The target is the PDZ domain-containing protein from Guillardia theta, and the binder is a nanobody, numbered sequentially along the chain shown.

Target sequence: MNASLASTKQPAGQGKRGGVGIVCCHEDLSGALRVIACVKGSPAERSKKIFPGMALVKIDEEPVEGKSMERIGILMGGTIGSSVRLTLLQPDKHPVSVTLQRAPC
Starting nanobody, the first working design: QVQLQESGGGLVQAGSSLRLACAATGSIPNLMAIGWYRQAPGKQRGMVAIILGGGSTYYADSVKGRFTISRDNAKNTVYLQMNSLKPEDTATYYCHALKYDVDGGKPTASHYWGQGTQVTVSS

Predicted complex (target, then binder):
């Protein structure tokens, strides 16, 4: 898959599964995991720190390079209320670290 | 369910234009995103152009200024206008839709792909 929301469905077990609301995809040629939008009302949008054109490079401890969109979705998702730390590059390659709390999104 | 059917591919000379069409079942504005991806032999499938449900568009750097994505809600169709084509644009082009539903507070993402249409650009 080439676009992903950072959530997974979890019907059983502890706590409900959520995400952070980033729409991203692998860009043509470069393969960069490019942020193209944040879901309205999502943790990503509310943070005011994640914008179209940024490249996502790490989710918690995991580099995203070489990972499928399915794997990216798994890493982004987790228990609602839990945190995920994202490392992104601005268009000028300057790194930014953003920590978001997962929500139903 | 969303079903997607691409058309409009073909063989053209460099510098020419082509218009791809993606006919969809179901209402396009209800989709979170719909757009075009391409894959050349030996390369990863990558996003070329996307329209979001609110109408905003995004383009890969490789095609900005040359390609334009648009939609016609009356025909339930998304188009990719490809101008100034280069041999590097040679690929299978796929239509993709992302539907995002919140069912009882549980978000569900559904991905739909067309069968693909070949675009070949000769020098």
């Amino acid at each position: 898959m080439n676009a992903s929301l950072a959530s997974t469905k979890q019907p059983a077990g502890q706590g409900k599964r959520g995400g952070v609301g980033i729409v991203c995809c692998h860009e043509d040629l470069s393969g960069a995991l490019r942020v193209i939008a944040c879901v309205k009302g999502s943790p990503a949008e509310r943070s005011k720190k994640i914008f179209p054109g940024m490249a996502l490079v790490k989710i918690d401890e995991e580099p995203v390079e070489g990972k499928s969109m399915e794997r990216i979705g798994i890493l982004m998702g987790g228990t609602i209320g839990s945190s995920v730390r994202l490392t992104l590059l601005q268009p000028d390659k300057h790194p930014v670290s953003v920590t978001l709390q997962r929500a139903p999104c | 369910q969303v079903q997607l059917q691409e058309s409009g591919g073909g063989l053209v000379q460099a510098g020419s234009s082509l218009r791809l069409a993606c006919a969809a079942t179901g209402s396009i504005p209800n989709l979170m995103a719909i757009g075009w991806y391409r894959q050349a032999p030996g390369k990863q499938r990558g996003m070329v152009a996307i329209i979001l449900g609110g109408g905003s568009t995004y383009y890969a750097d490789s095609v900005k200024g040359r390609f334009t994505i648009s939609r016609d809600n009356a025909k339930n169709t998304v188009y990719l206008q490809m101008n100034s084509l280069k041999p590097e644009d040679t690929a299978t082009y796929y239509c993709h839709a992302l539907k995002y539903d919140v069912d009882g507070g549980k978000p569900t993402a559904s991905h739909y792909w067309g069968q693909g249409t070949q675009v070949t650009v000769s020098s």

Every structure and every change in binding described here is computed by a model; none of it has been measured.

## Variant 1: Y58E

Say whether Y58E, a substitution in the binder's CDR2, raises binding.

Prediction: It doesn't; it is expected to lower binding by a large margin, so Y58 stays in the working design.

Y58 hydrogen-bonds to the target's E27 and packs against the target's R34 and I36. With E58 the model settles on no reliable placement, so there are no new contacts to read. A likely reason is charge: E58 puts a second negative side chain close to E27, where the neutral tyrosine could sit comfortably.

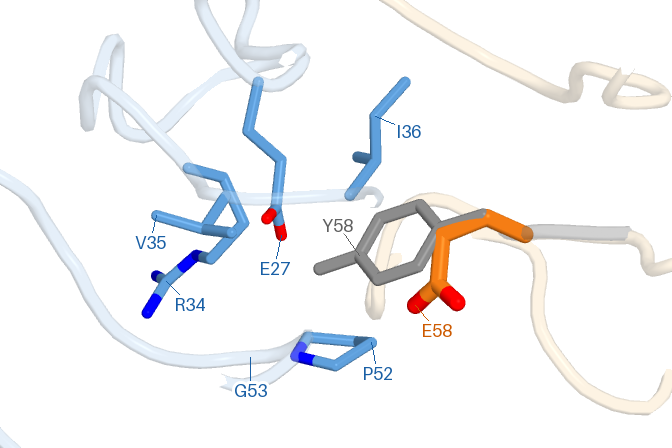
Close-up of Y58E laid onto the earlier design's pose, with the old side chain gray, the new one orange and the target's E27, R34, V35, I36, P52 and G53 blue. These views use one predicted model apiece and draw its polar contacts as dashes; a bond that most other predictions lack is treated as absent in the text.

## Variant 2: Y58H

Will Y58H let the binder engage the target more strongly?

Prediction: No, about as strongly, so the working design keeps Y58.

H58 gives up the hydrogen bond to the target's E27 and the packing on R34 and I36, keeping only a light touch on I36 and P52. That is a thinner set of contacts for a level predicted outcome, and the contacts alone don't explain why nothing is lost. Histidine is at least aromatic and carries no negative charge, which may be why it is tolerated here.

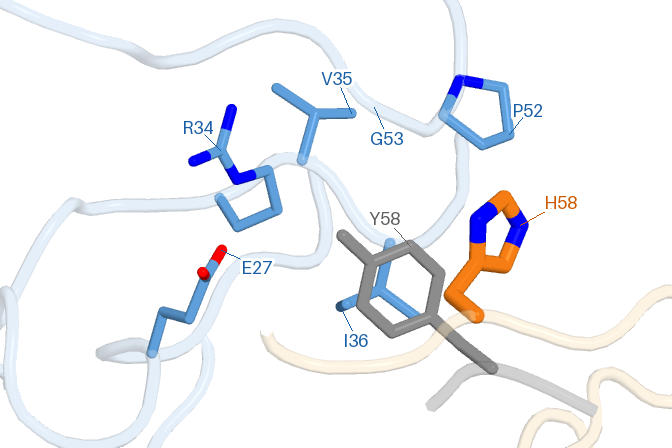
Close-up of Y58H beside the target's E27, R34, V35, I36, P52 and G53.

## Variant 3: H111W

Is H111W, in the binder's long CDR3 loop, a gain-of-affinity substitution?

Prediction: No, it is expected to reduce affinity, and by a lot. H111 remains in the working design.

H111 has no lasting contact with the target, and the model cannot place the W111 variant with any certainty. The contacts therefore offer no explanation. Tryptophan is much larger than histidine, so it may disturb the loop around it, but that is only a guess.

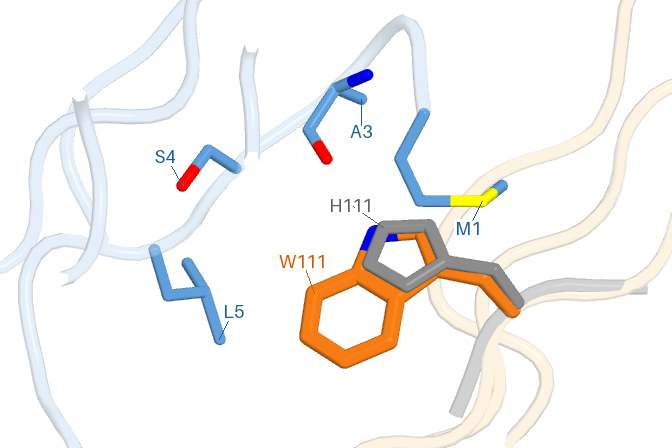
Close-up of H111W laid onto the earlier design's pose, near the target's M1, A3, S4 and L5.

## Variant 4: P107N

Claim: the P107N variant, changed in CDR3, is a better binder than the working design. Agree or disagree?

Prediction: Disagree; it is expected to bind far worse, and P107 is kept.

P107 packs against the target's C105, at the end of the target chain. N107 comes with no dependable pose, so its contacts cannot be compared. Asparagine is polar where proline is largely nonpolar, which probably suits a packing position poorly.

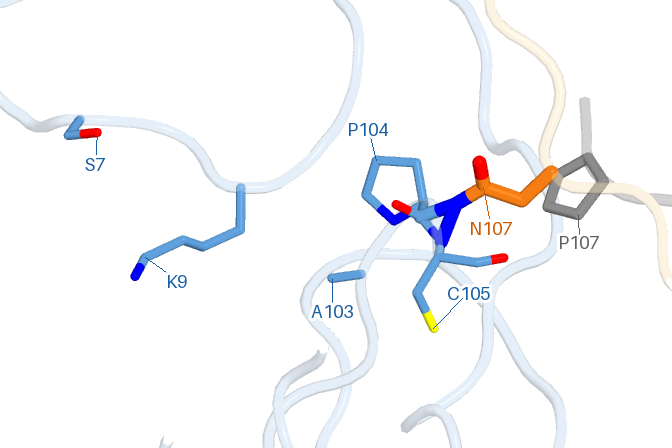
Close-up of P107N near the target's S7, K9, A103, P104 and C105.

## Variant 5: P107W

Does P107W bring about stronger binding than that of the working design?

Prediction: No; binding is expected to match it, and P107 stays.

W107 still packs on the target's C105 and also reaches T8, V20, G21, V39 and S42. So a far broader contact is predicted to bring no net gain. The large nonpolar ring system seems at home against this surface, unlike N107, but the contacts don't show what offsets the extra packing.

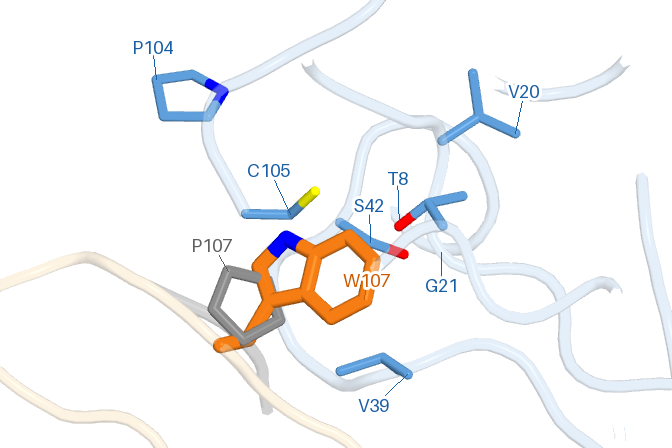
Close-up of P107W with the old binder laid onto the new pose, showing the target's T8, V20, G21, V39, S42, P104 and C105.

## Variant 6: Y58D

For a report that needs a short answer: what is the expected effect of Y58D on binding?

Prediction: Expected to diminish binding strongly. The working design still carries Y58.

As with E58, the model finds no trustworthy placement for D58, and the tyrosine's contacts with the target's E27, R34 and I36 have no readable replacement. The same inference fits: a negative side chain is a poor neighbor for E27. Aspartate is shorter than glutamate, yet the predicted loss is again large, which points to charge more than length.

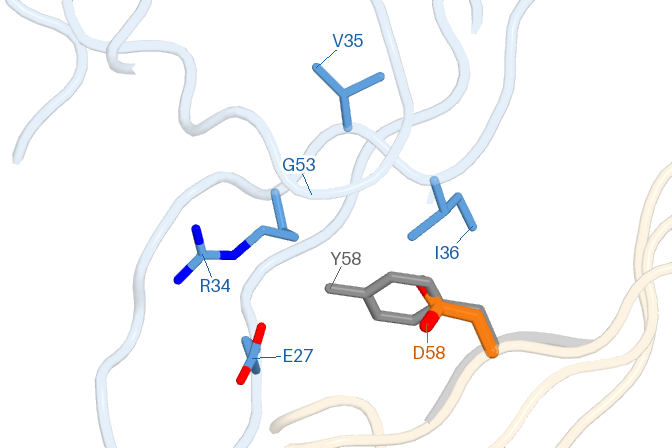
Close-up of Y58D laid onto the earlier design's pose, with the target's E27, R34, V35, I36 and G53.

## Variant 7: L98V

Say whether L98V, near the start of CDR3, raises binding.

Prediction: It doesn't; binding is expected to be flat, and L98 stays.

L98 has no lasting target contact in this working design, while V98 packs on the target's V23. Elsewhere, the binder's Y100 now packs on the target's K40, and its K106 on C105. Valine and leucine are both nonpolar and differ little in size, which may be why the swap is predicted to matter so little, even with these added contacts.

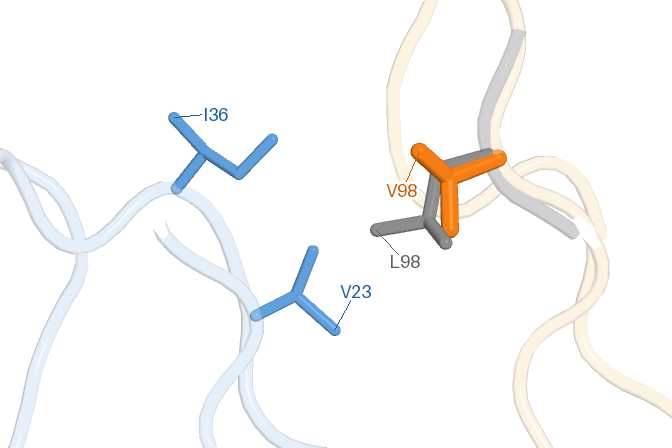
Close-up of L98V with the old binder laid onto the new pose, beside the target's V23 and I36.

## Variant 8: K106F

Will K106F, in CDR3, let the binder engage the target more strongly?

Prediction: Yes, more strongly. F106 is carried forward into the working design.

Neither K106 nor F106 holds a steady contact with the target, so the contacts do not account for the predicted gain. The substitution trades a long, positively charged side chain for a nonpolar aromatic one, and whether it helps through the loop itself remains open.

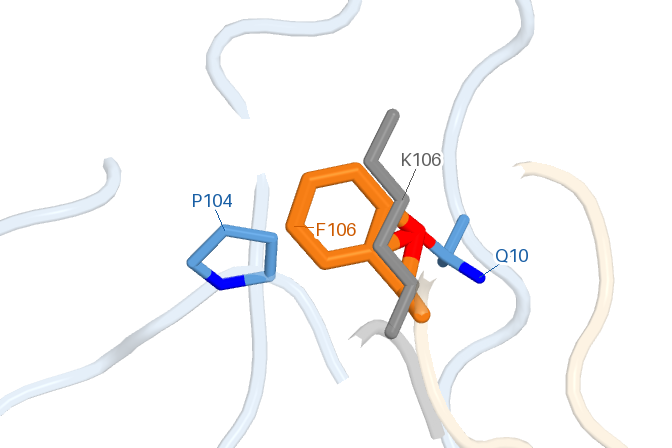
Close-up of K106F with the old binder laid onto the new pose, near the target's Q10 and P104.

## Variant 9: P107L

With F106 in place, is P107L a gain-of-affinity substitution?

Prediction: No, it is expected to reduce affinity, so P107 is kept.

P107 only grazes the target's C105 here, and L107 packs on it more firmly. Other contacts appear too: the binder's D103 forms a salt bridge with the target's K9, A109 packs on L5, and W113 packs on M1. Against that, the binder's Q44 loses its packing on the target's H26. More contacts do not mean a better prediction, and this list doesn't settle why.

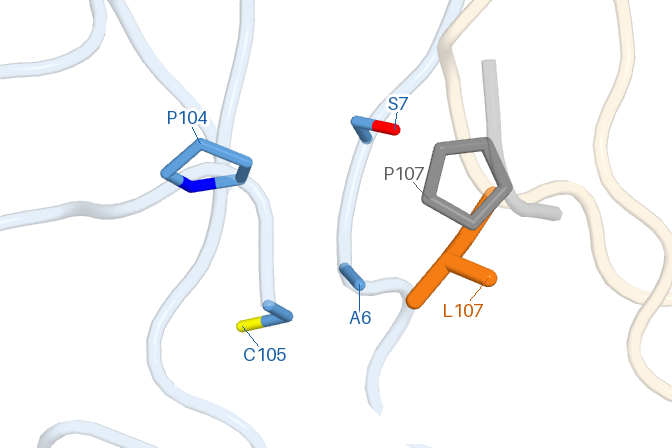
Close-up of P107L with the old binder laid onto the new pose, beside the target's A6, S7, P104 and C105.

## Variant 10: L98N with Y100F

Claim: the variant carrying both L98N and Y100F, two CDR3 substitutions, is a better binder than the working design. Agree or disagree?

Prediction: Disagree; it is expected to bind worse. Neither substitution is kept.

L98 packs on the target's V23, but N98 merely brushes N2. Y100 packs on the target's V39, but F100 has no steady contact. The whole binder shifts, and Q44 again loses H26. Polar asparagine is a likely poor replacement for leucine against V23, though with two substitutions made together, neither can be blamed alone.

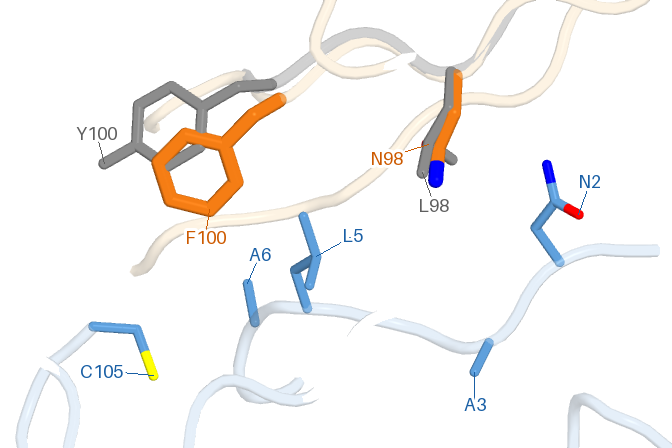
Close-up of Y100F and L98N with the old binder laid onto the new pose, near the target's N2, A3, L5, A6 and C105.

## Variant 11: Y100T

Does Y100T bring about stronger binding than that of the working design?

Prediction: Yes, stronger binding is expected, and T100 joins F106 in the working design.

The smaller T100 still packs on the target's V39, as Y100 does. Meanwhile the binder's Y58 gains a hydrogen bond to the backbone of the target's P52. Threonine's small size may let the loop sit more easily while keeping the V39 contact.

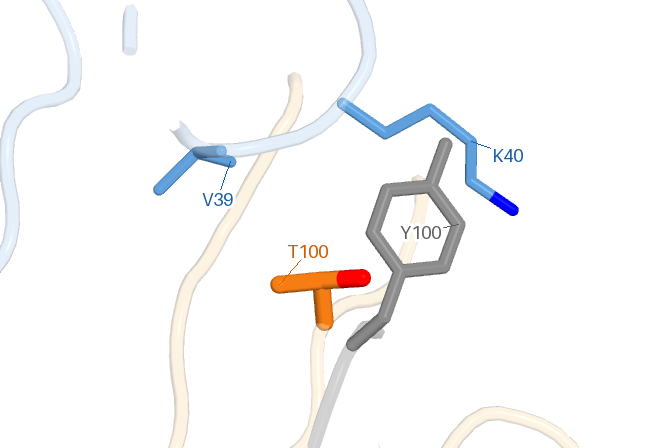
Close-up of Y100T beside the target's V39 and K40.

## Variant 12: P107L

P107L returns, now alongside T100 as well as F106. What is its expected effect on binding, in short?

Prediction: Expected to have no real effect. The working design keeps P107.

P107 packs on the target's V39, G41 and C105. L107 holds V39, adds S42 and pairs backbone to backbone with P104, while the binder's F106 takes up packing on C105. L98 now packs on the target's I36. Y58 swaps its contacts with P52 for a hydrogen bond to R34. Leucine is nonpolar like proline, so an even trade is plausible.

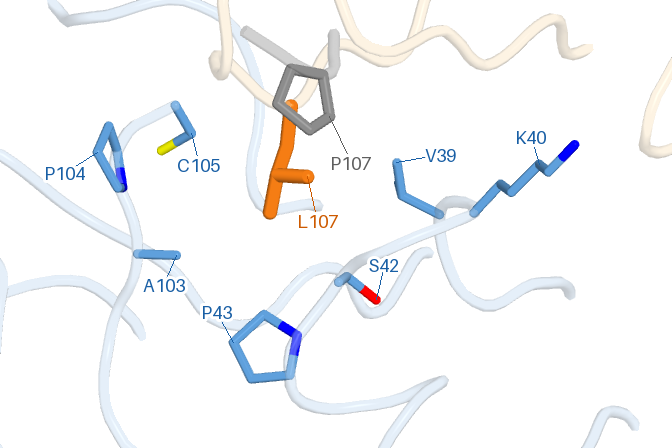
Close-up of P107L beside the target's V39, K40, S42, P43, A103, P104 and C105.

## Variant 13: M32K with P107V

Say whether M32K in CDR1 and P107V in CDR3, made together, raise binding.

Prediction: They don't; they are expected to lower it greatly, and both are left out.

M32 packs on the target's A37, whereas K32 only skims A37 and C38. P107 gives up G41 and C105 when it becomes V107, which holds V39 alone. The binder's T100 also loses V39. Lysine's charge is probably a poor match for nonpolar A37, but the pair does not reveal how much each substitution contributes.

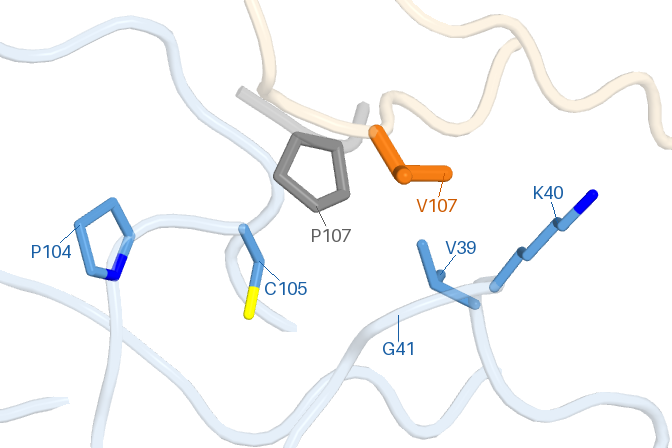
Close-up of the P107V substitution beside the target's V39, K40, G41, P104 and C105.

## Variant 14: P107T

Will P107T let the binder engage the target more strongly?

Prediction: No, far less strongly, and P107 stays once more.

T107 keeps the target's V39 but drops G41 and C105, and the binder's T100 loses V39. Y58 leaves P52 and instead hydrogen-bonds to the target's E27 and R34, also packing on R34. Those new bonds are not predicted to make up the loss. Threonine, like asparagine, is polar, which likely costs packing here.

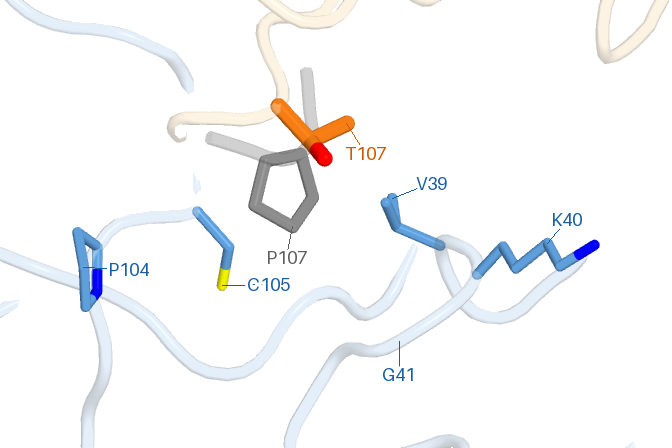
Close-up of P107T beside the target's V39, K40, G41, P104 and C105.

## Variant 15: L52Q with Y58W

Is the pair L52Q and Y58W, both in CDR2, a gain-of-affinity change?

Prediction: Yes, affinity is expected to improve. Q52 and W58 both enter the working design.

L52 packs on the target's P52; Q52 keeps that and adds a side-chain hydrogen bond to the backbone of I36. Y58 hydrogen-bonds to the backbone of P52 and packs on P52 and G53, while W58 packs on R34, V35 and G53. A polar side chain that can hydrogen-bond and a larger aromatic one both look suited to their places, but the predicted gain belongs to the pair.

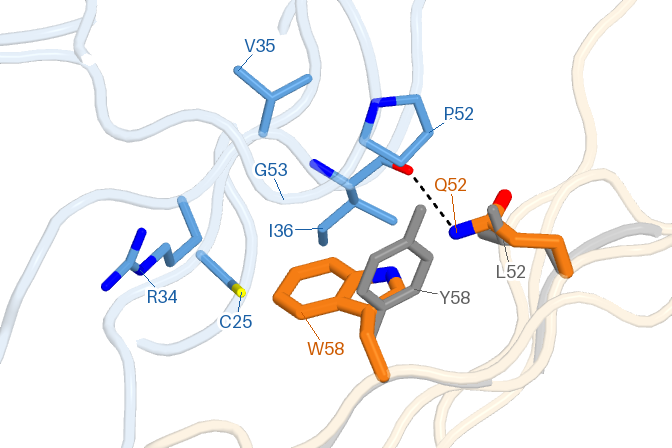
Close-up of Y58W and L52Q beside the target's C25, R34, V35, I36, P52 and G53.

## Variant 16: M32Q

Claim: the M32Q variant is a better binder than the working design. Agree or disagree?

Prediction: Disagree; it is expected to be about equal, so M32 stays.

M32 packs on the target's A37 and K40, and Q32 keeps only A37. Glutamine is polar but uncharged and not far from methionine in length, which may be why losing the K40 contact is predicted to cost little.

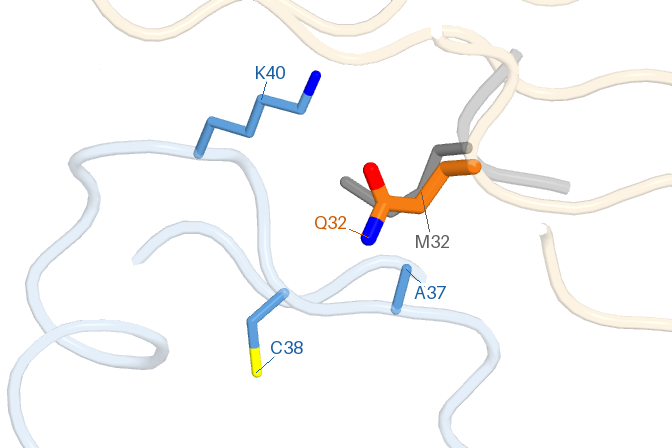
Close-up of M32Q beside the target's A37, C38 and K40.

## Variant 17: T100L

Does T100L bring about stronger binding than that of the working design?

Prediction: No, binding is expected to weaken severely, and T100 is retained.

L100 still packs on the target's V39, just as T100 does, so the local contact survives. The binder as a whole shifts, however: Q44 loses the target's H26 and W58 loses V35. Leucine is bulkier and less polar than threonine, which may be what disturbs the fit.

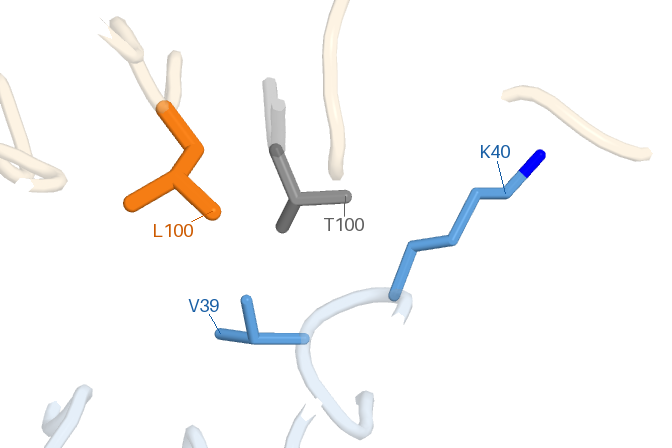
Close-up of T100L beside the target's V39 and K40.

## What the predictions favor

The best design overall carries K106F, Y100T, L52Q and Y58W, and is predicted to bind far better than the starting nanobody.

Final sequence: QVQLQESGGGLVQAGSSLRLACAATGSIPNLMAIGWYRQAPGKQRGMVAIIQGGGSTWYADSVKGRFTISRDNAKNTVYLQMNSLKPEDTATYYCHALKTDVDGGFPTASHYWGQGTQVTVSS

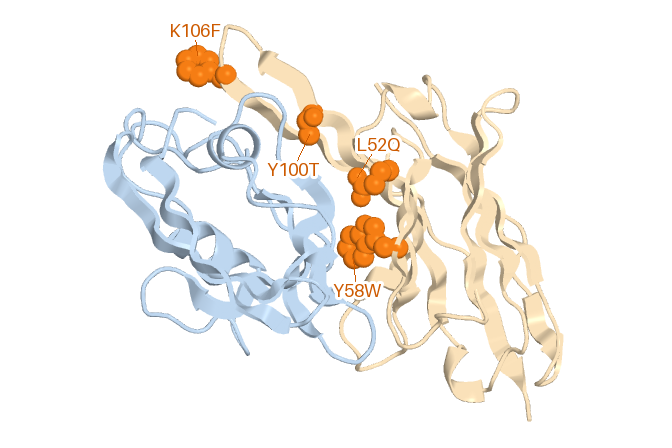
The whole final complex, with the target pale blue, the binder pale orange and the side chains that differ from the start shown as orange spheres.

Much of the modelled interface rests on framework positions that no variant tests. The binder's M47 pairs backbone to backbone with the target's H26 and D28, R38 forms a salt bridge with D28, and S62 hydrogen-bonds to D28. Keeping them is the cautious choice.

At position 58, the predictions favor a neutral aromatic side chain. Acids are predicted to be very costly beside the target's E27, histidine is level with tyrosine, and tryptophan appears in a gain shared with Q52, which hydrogen-bonds to the backbone of I36.

Position 107 favors proline, near the target's V39, G41 and C105. Polar N and T are predicted to do great harm; W is neutral, and L ranges from neutral to worse depending on the rest of the loop. V fails only in company with M32K, so its own effect is unknown.

At position 100, small, polar threonine is favored against V39, and bulky leucine is to be avoided. Position 98 accepts leucine or valine; asparagine is doubtful, having been tried only with Y100F. Position 32 accepts methionine or glutamine, while lysine is suspect but never tested alone. Phenylalanine is favored at 106, where it packs on the target's P104 in the final model, and H111 is best not replaced by tryptophan, though the contacts explain neither result.

The broader lesson is that added contacts are a poor guide on their own: several variants gain them with no predicted benefit. What the predictions favor is side chains that match their neighbors in charge, size and polarity while leaving the binder's overall placement undisturbed.